Engineer: The binder covers a helical surface of CsoR, a copper-sensing transcriptional repressor from Clostridia, where arginines and a histidine lie beside nonpolar side chains. It is a nanobody, and both chains are numbered sequentially, without an antibody scheme.

Target: MEDRNQTKYDKAMVNRLARATGHLKMVKQMVEDGRDCSEVLIQLAAVKSAVNGAGKEVLKQYMEECVEEELEFQDKEGLGKLKKGIDSFIK

Starting nanobody: QVQLQESGGGLVQAGGSLRLSCKASGIILRNYMVTWYRQAPGKERELVALIAALGGTYTVDSVKGRFTISRDNVQNTVYLEMNNLKPEDTAVYYCNAGRDDSNEEYWGQGTQVTVSS

Here is the predicted structure of the unmutated complex.
Amino acid sequence: MEDRNQTKYDKAMVNRLARATGHLKMVKQMVEDGRDCSEVLIQLAAVKSAVNGAGKEVLKQYMEECVEEELEFQDKEGLGKLKKGIDSFIK
Amino acid sequence: QVQLQESGGGLVQAGGSLRLSCKASGIILRNYMVTWYRQAPGKERELVALIAALGGTYTVDSVKGRFTISRDNVQNTVYLEMNNLKPEDTAVYYCNAGRDDSNEEYWGQGTQVTVSS
């Protein structure tokens, strides 16, 4: 196994994303069914919040990994990648 | 201590009905997204139905019109009513309660549903 840089996520992170995916599928069905706009918006906002929370957890884990690498190896490449990730996720 | 306990599984003839229950203690299910999953032997676990904390339900296409998820906040219980059961519905059914704002989640131990042809 050559890829020693593979990030290991908790199973809870995968499950959290699975919940958000199911919730978004619910919202899609609501739109297809012509449900009231206010109901759709309330649910869609909840999905947005769930995705945002998951993204924050990914950023926290990445920050922790970058700090560990900086302390051990004086490697600043991870900080550059982190900055790009933040810019991509938070506009 | 948080516990989710499924019940209502069993053996049923094709075309029959079952109602699964997921009763919680230690949490208030209304504050969670509650999802029913199932896992048939040799297959990956798959989502079947969910009920969002803010209300609203979803069922996957393969069970739409046959399965209904509902919540009773007084009993702190979520139900899965399964009608017109088919052999393909045979699986262990699991209840999951999870938060959208954290990794917090809980699983029940599962209840077996067997549909004979």

Analyst: All structures and binding outcomes here are computational estimates, and none has been measured. Each trial makes substitutions in the parent sequence, the best nanobody so far.

Engineer: Binder Met33, in CDR1, rests against target Arg19 and His23. What does M33F do?

Analyst: It is predicted to diminish binding. No reliable pose emerges, so new contacts are unknown. With these surrounding loops, a rigid ring may fit less easily than flexible methionine.

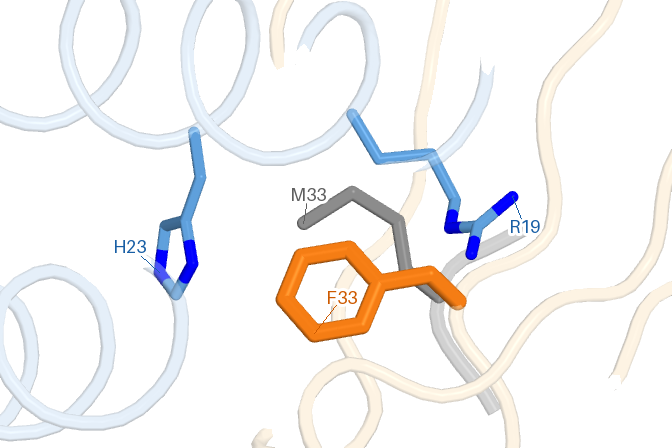
M33F beside target Arg19 and His23, with the old side chain gray, the new one orange and target residues blue. In every panel, a dashed line is a polar contact in that particular model; the text counts only contacts that most of the models share.

Engineer: Leu54, in CDR2, grazes target Ile42, Gln43 and Ala46. How does L54G fare?

Analyst: Predicted binding is reduced, and the placement is uncertain. Glycine may loosen the loop while giving up nonpolar contact.

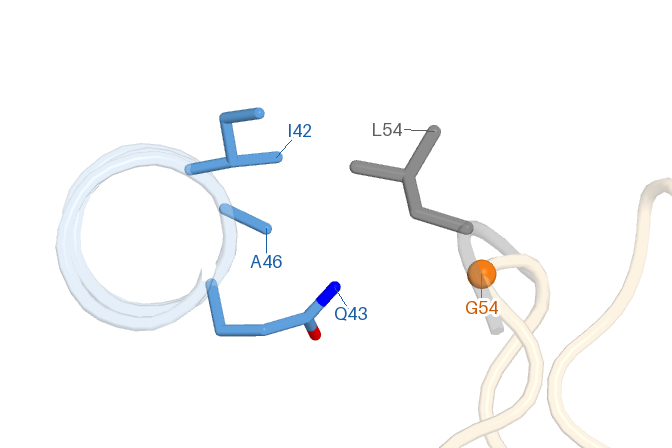
L54G with target Ile42, Gln43 and Ala46.

Engineer: And L50Y? That CDR2 leucine lies against target Gly22 and Met26.

Analyst: It is inferior by the score, with no dependable pose. Glycine lets a partner come close to the helix, perhaps too close to accommodate tyrosine.

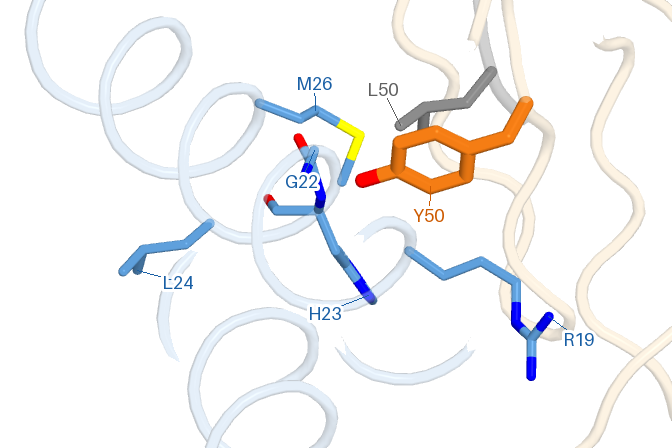
L50Y near target Gly22, His23 and Met26.

Engineer: Next is T57F/Y58W/E105W. Thr57 brushes target Met26, and Tyr58 covers Lys25 and Met26. Glu105, in CDR3, hydrogen-bonds to target Asn15 and forms a salt bridge with Arg19.

Analyst: The set is predicted to diminish binding and leaves the pose unresolved. Added bulk or the lost negative charge could be responsible.

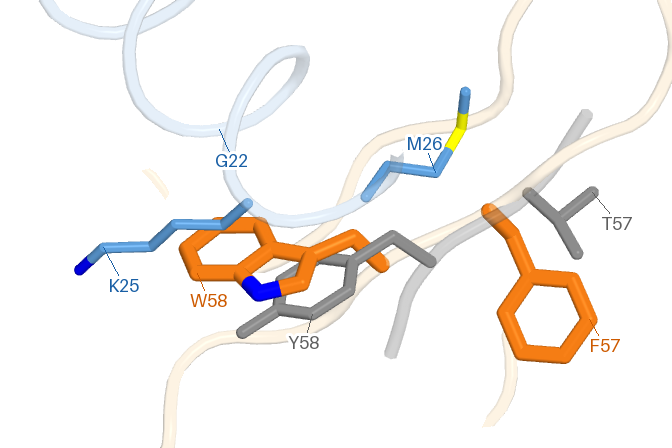
Y58W and T57F with target Gly22, Lys25 and Met26.

Engineer: What about A52I/D100S/S102L? Ala52 meets target His23 and Met26, Asp100 meets target Ala50, and the Ser102 backbone hydrogen-bonds to Arg16 and Arg19.

Analyst: Predicted binding is greatly reduced, without a credible pose. Branched isoleucine might crowd the helix, but its effect cannot be separated from the others.

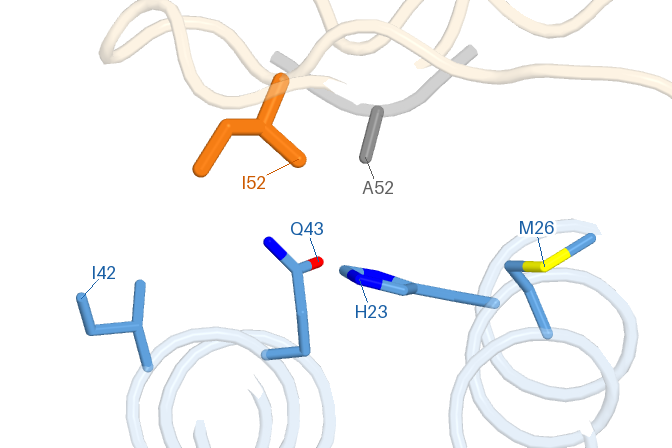
A52I among target His23, Met26, Ile42 and Gln43.

Engineer: L50Q/G56Y/Y58F alters Leu50 and Tyr58, both against target Met26, and Gly56, which skims Met26 and Gln43. The result?

Analyst: It is inferior by the score, and where it sits is unclear. Polar glutamine may suit the methionine patch poorly, though any of these substitutions could contribute.

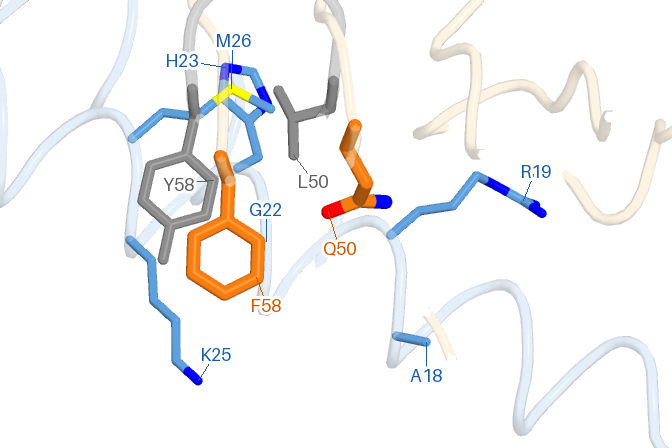
L50Q and Y58F near target Gly22, Lys25 and Met26.

Engineer: What happens with E105L alone, at the glutamate that engages target Asn15 and Arg19?

Analyst: It is predicted to diminish binding sharply, and no trustworthy pose remains. Leucine's side chain can form neither a hydrogen bond nor a salt bridge, which suggests those polar links matter.

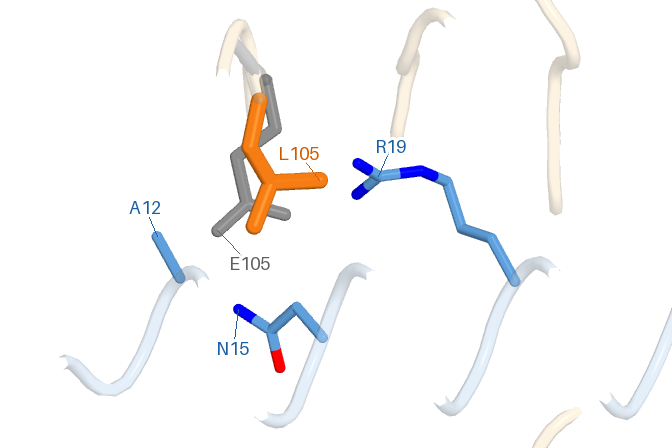
E105L laid onto the earlier design's pose, with target Ala12, Asn15 and Arg19.

Engineer: L50A shortens the leucine over target Gly22 and Met26. How does that compare?

Analyst: Predicted binding is reduced, with the docking in doubt. Since tyrosine also loses here, I infer that a medium-sized nonpolar side chain fills the space best.

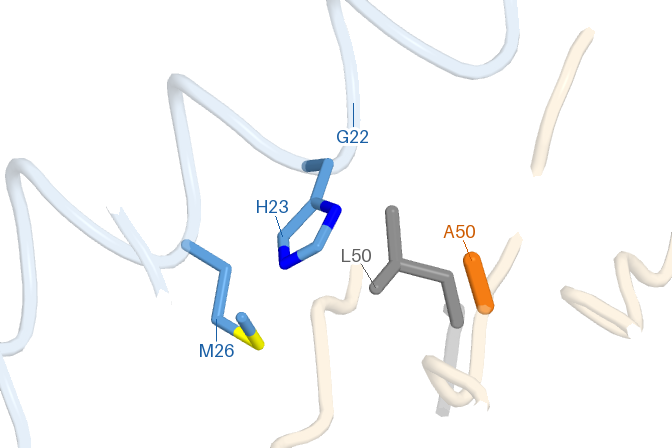
L50A with target Gly22, His23 and Met26.

Engineer: Gly98, in CDR3, makes only glancing contact with target Arg19. What does G98R give?

Analyst: A design far inferior by the score, with no settled pose. A long, positive side chain near the target's arginines could cause both crowding and repulsion.

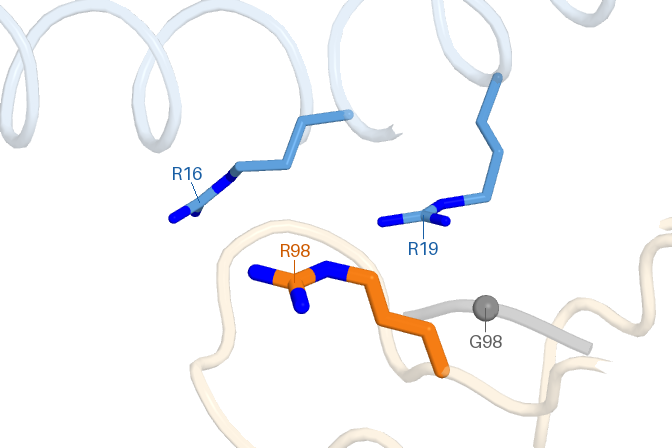
G98R near target Arg16 and Arg19.

Engineer: Consider L50S/G98W/R99D. Leu50 contacts target Gly22 and Met26, Gly98 borders Arg19, and the Arg99 backbone hydrogen-bonds to that arginine.

Analyst: Predicted binding is heavily reduced, and the pose is indeterminate. Shrinking position 50 and enlarging 98 both echo earlier losses, so this says little about the added acid.

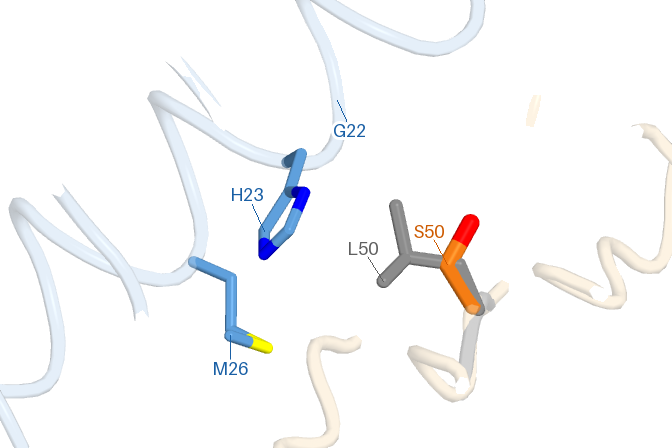
L50S laid onto the earlier design's pose, with target Gly22, His23 and Met26.

Engineer: How about G56V/T57L/N103W? Gly56 and Thr57 lightly touch target Met26, Gly56 also reaches Gln43, and Asn103 sits against Ala12 while hydrogen-bonding to Arg16.

Analyst: This is predicted to diminish binding substantially, with no convincing pose. Valine may strain the CDR2 turn, or tryptophan may break the link to target Arg16.

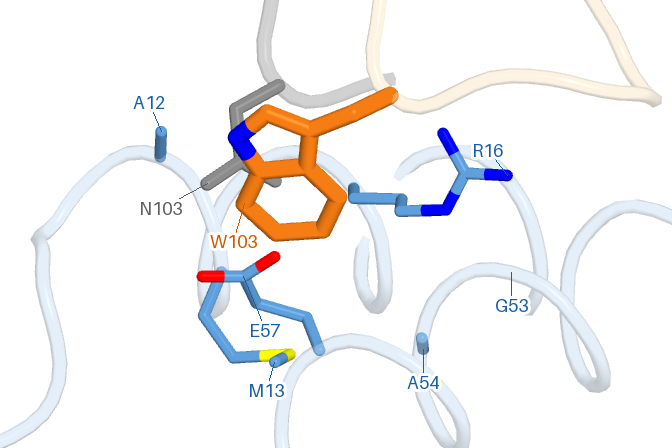
N103W near target Ala12, Met13 and Arg16.

Engineer: L54Y changes the leucine that grazes target Ile42, Gln43 and Ala46. What follows?

Analyst: It is inferior by the score and cannot be placed reliably. With glycine losing too, the shape of this residue may matter more than simply adding or removing bulk.

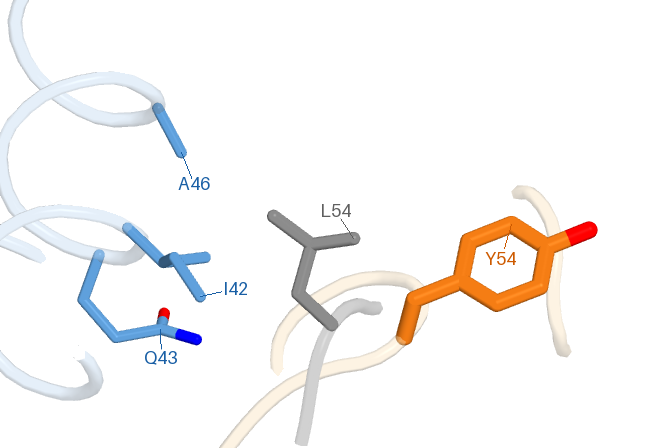
L54Y with target Ile42, Gln43 and Ala46.

Engineer: And A52P, at the alanine facing target His23 and Met26?

Analyst: It is predicted to boost binding and enters the parent sequence. Pro52 keeps both contacts, while binder Leu50 gains target His23 and Glu105 gains Ala12. Proline restricts the backbone, so it may hold CDR2 in a suitable shape while adding compact nonpolar surface.

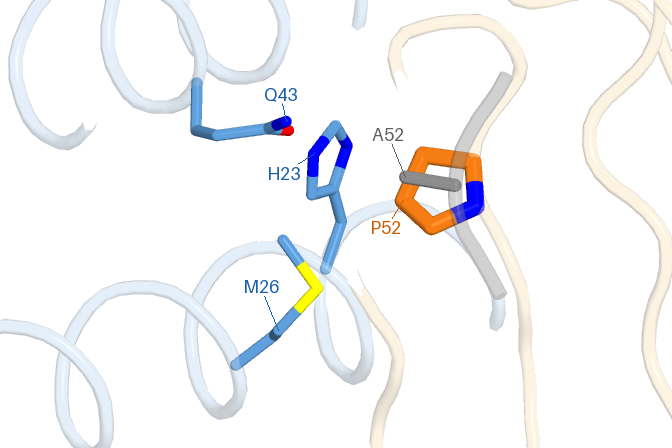
A52P beside target His23, Met26 and Gln43.

Engineer: Now A53V/L54P/E105D. Ala53 has no consistent partner, Leu54 skims target Ile42, Gln43 and Ala46, and Glu105 engages Ala12, Asn15 and Arg19.

Analyst: Predicted binding is improved, and all three are carried forward. Pro54 nestles against the residues leucine only skimmed, Asp105 preserves glutamate's contacts, and Val53 still lacks a partner. Binder Asp100 gains a hydrogen bond to target Ser49. The backbone bond to target Arg19 passes from Arg99 to Glu104, and Leu50 loses His23. Closer packing by proline is a plausible cause, but it is not isolated.

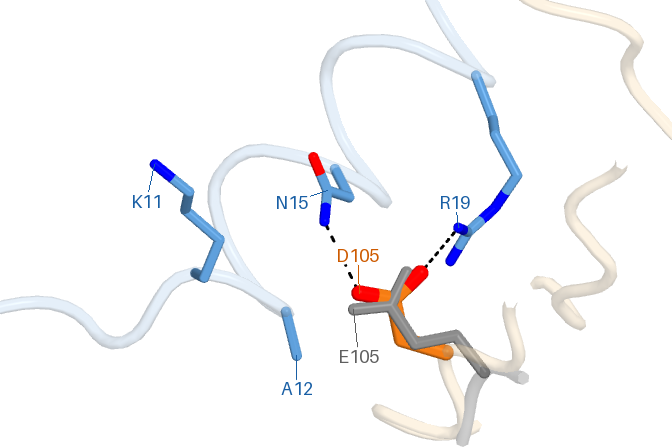
E105D with target Lys11, Ala12, Asn15 and Arg19.

Engineer: What of P52A/P54A/D105E? Pro52 lies against target His23 and Met26, Pro54 against Ile42, Gln43 and Ala46, and Asp105 pairs with Asn15 and Arg19.

Analyst: It is far inferior by the score. Ala52 loses target Met26, Ala54 only brushes Ile42 and Gln43, and binder Asp100 leaves Ser49. Glu105 keeps aspartate's contacts, so losing the prolines seems the likelier explanation.

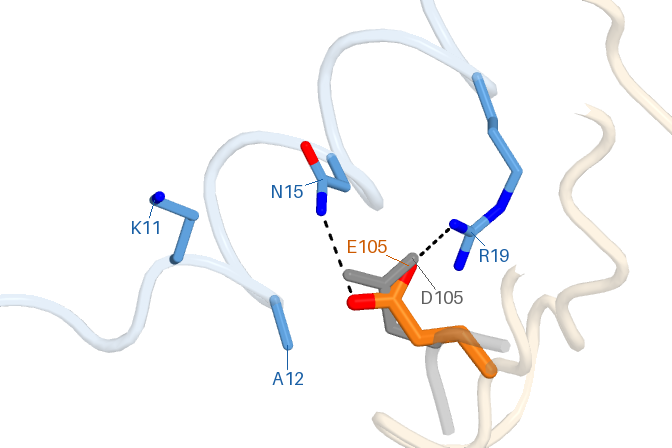
D105E with target Lys11, Ala12, Asn15 and Arg19.

Engineer: Next comes M33F/D101S/S102G. Met33 rests on target Arg19 and His23, Asp101 is at the fringe of Arg16, and the Ser102 backbone hydrogen-bonds to Arg16.

Analyst: The combination is superior by the score and becomes the parent sequence. Phe33 keeps methionine's partners, while Ser101 and Gly102 make no lasting contact. Binder Asp100 now lies against target Arg16, with salt bridges to it and Arg19, and gives up its bond to Ser49. Pro54 trades target Ile42 for His23, framework Lys64 settles against Gln29, and Asn96 loses a bond to Arg19.

M33F alone lost in the starting design, so context seems to matter. The reshaped loops may accommodate the ring, or the CDR3 substitutions may supply the gain.

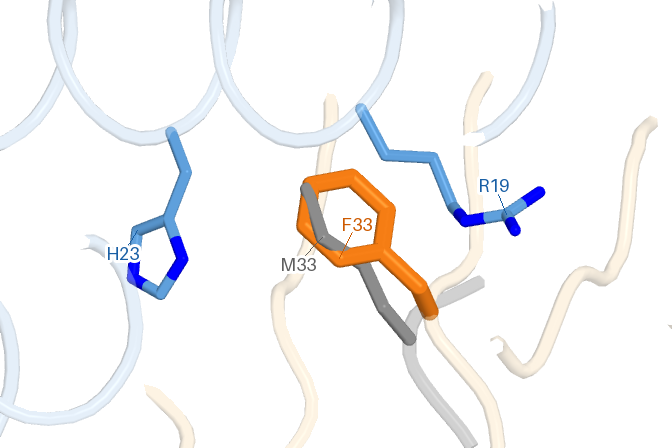
M33F beside target Arg19 and His23.

Engineer: What does F33Y/T59I/D100G do? Phe33 contacts target Arg19 and His23, Thr59 grazes Gln29, and Asp100 bridges Arg16 and Arg19.

Analyst: Predicted binding is reduced. Tyr33 adds a hydrogen bond to target His23, but Gly100 keeps only a backbone bond to Arg16, and Ile59 has no regular partner. The pose shifts: binder Tyr37 and Leu47 reach target Asn15 and Ala18, while Tyr58 and Lys64 leave Gln29 and Pro54 leaves His23. The lost salt bridges may outweigh the new contacts.

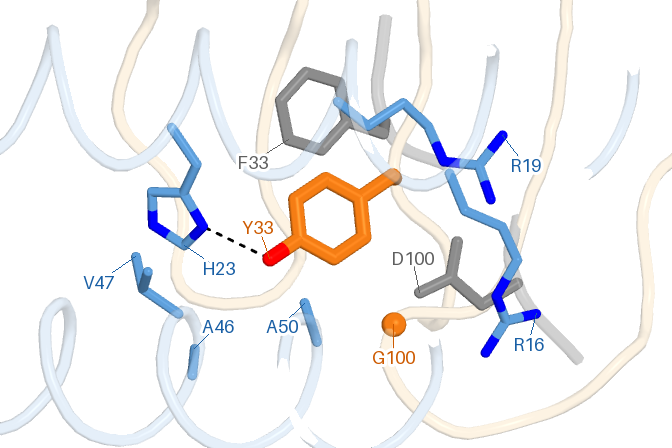
F33Y and D100G near target Arg16, Arg19, His23 and Ala50.

Engineer: And G56N/G98K/E104S? Gly56 just reaches target Met26, while Gly98 and Glu104 each brush Arg19.

Analyst: It is predicted to diminish binding severely, leaving no believable pose. Adding a positive charge and removing a negative one beside target Arg19 may be costly, consistent with G98R.

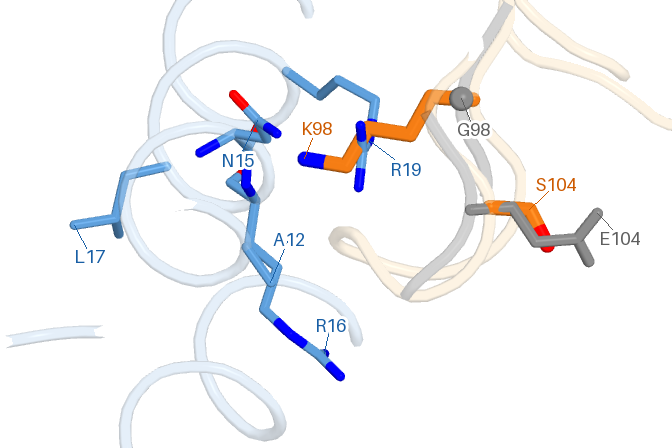
G98K and E104S laid onto the earlier design's pose, near target Asn15, Arg16 and Arg19.

Engineer: How does P54S/R99E/D105Q fare? Pro54 sits against target His23 and Ala46, Arg99 grazes Arg19, and Asp105 has its Asn15 hydrogen bond and Arg19 salt bridge.

Analyst: Predicted binding is greatly reduced. Ser54 hydrogen-bonds to target Gln43, the Glu99 backbone to Arg19, and Gln105 to Asn15 and Arg19. Yet position 105 loses its salt bridge, and binder Asp100 loses its packing and backbone bond with Arg16. Neutral hydrogen bonds apparently fail to replace the charge pair and proline's fit, though their shares are unknown.

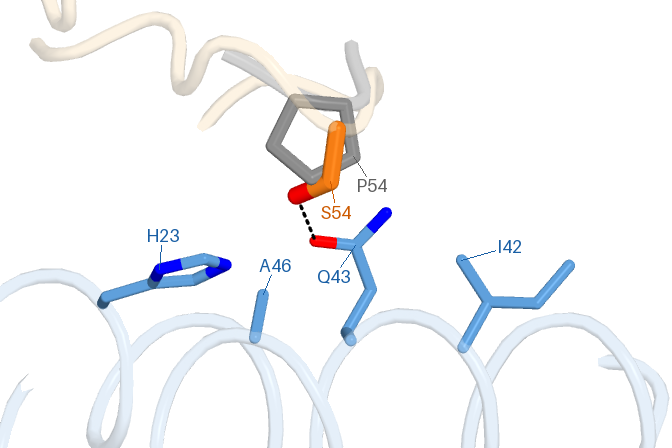
P54S with target His23, Ile42, Gln43 and Ala46.

Engineer: Which design is best overall?

Analyst: The one carrying M33F/A52P/A53V/L54P/D101S/S102G/E105D. Its predicted binding is greatly improved over the start, although the modelled interface is only moderately confident.

Final nanobody: QVQLQESGGGLVQAGGSLRLSCKASGIILRNYFVTWYRQAPGKERELVALIPVPGGTYTVDSVKGRFTISRDNVQNTVYLEMNNLKPEDTAVYYCNAGRDSGNEDYWGQGTQVTVSS

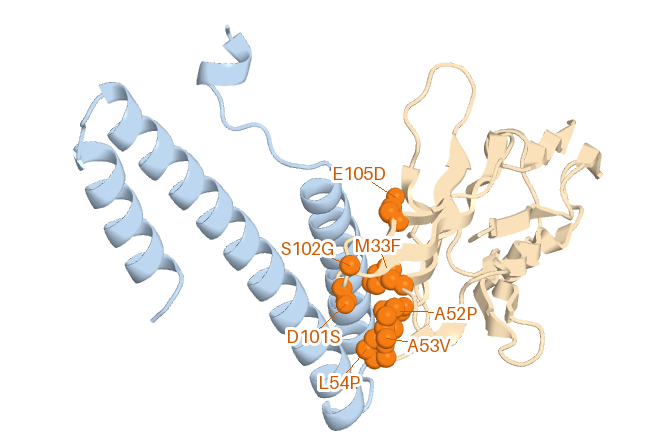
The final complex, with the target pale blue, the binder pale orange and side chains that differ from the start as orange spheres.

Engineer: What does this target want from a binder?

Analyst: The predictions favor acids facing its arginines: binder Asp100 for target Arg16 and Arg19, and Asp105 for Arg19 and Asn15, with polar Asn103 also bonding to Arg16. Along the helices they favor closely fitting nonpolar side chains: Leu50 over target Gly22, Pro52 against His23 and Met26, and Pro54 against His23 and Ala46. Binder Tyr58 covers target Lys25, Met26 and Gln29, and the Gly55 backbone bonds to Gln43. Phe33 fits against target Arg19 and His23, but is supported only alongside the other substitutions.

They disfavor neutralizing position 105, placing large or positive residues at 98, swapping Leu50 for something much larger or smaller, and putting glycine or tyrosine at 54. Replacing the prolines or Asp100 also looks unfavorable, though that evidence comes from combined substitutions.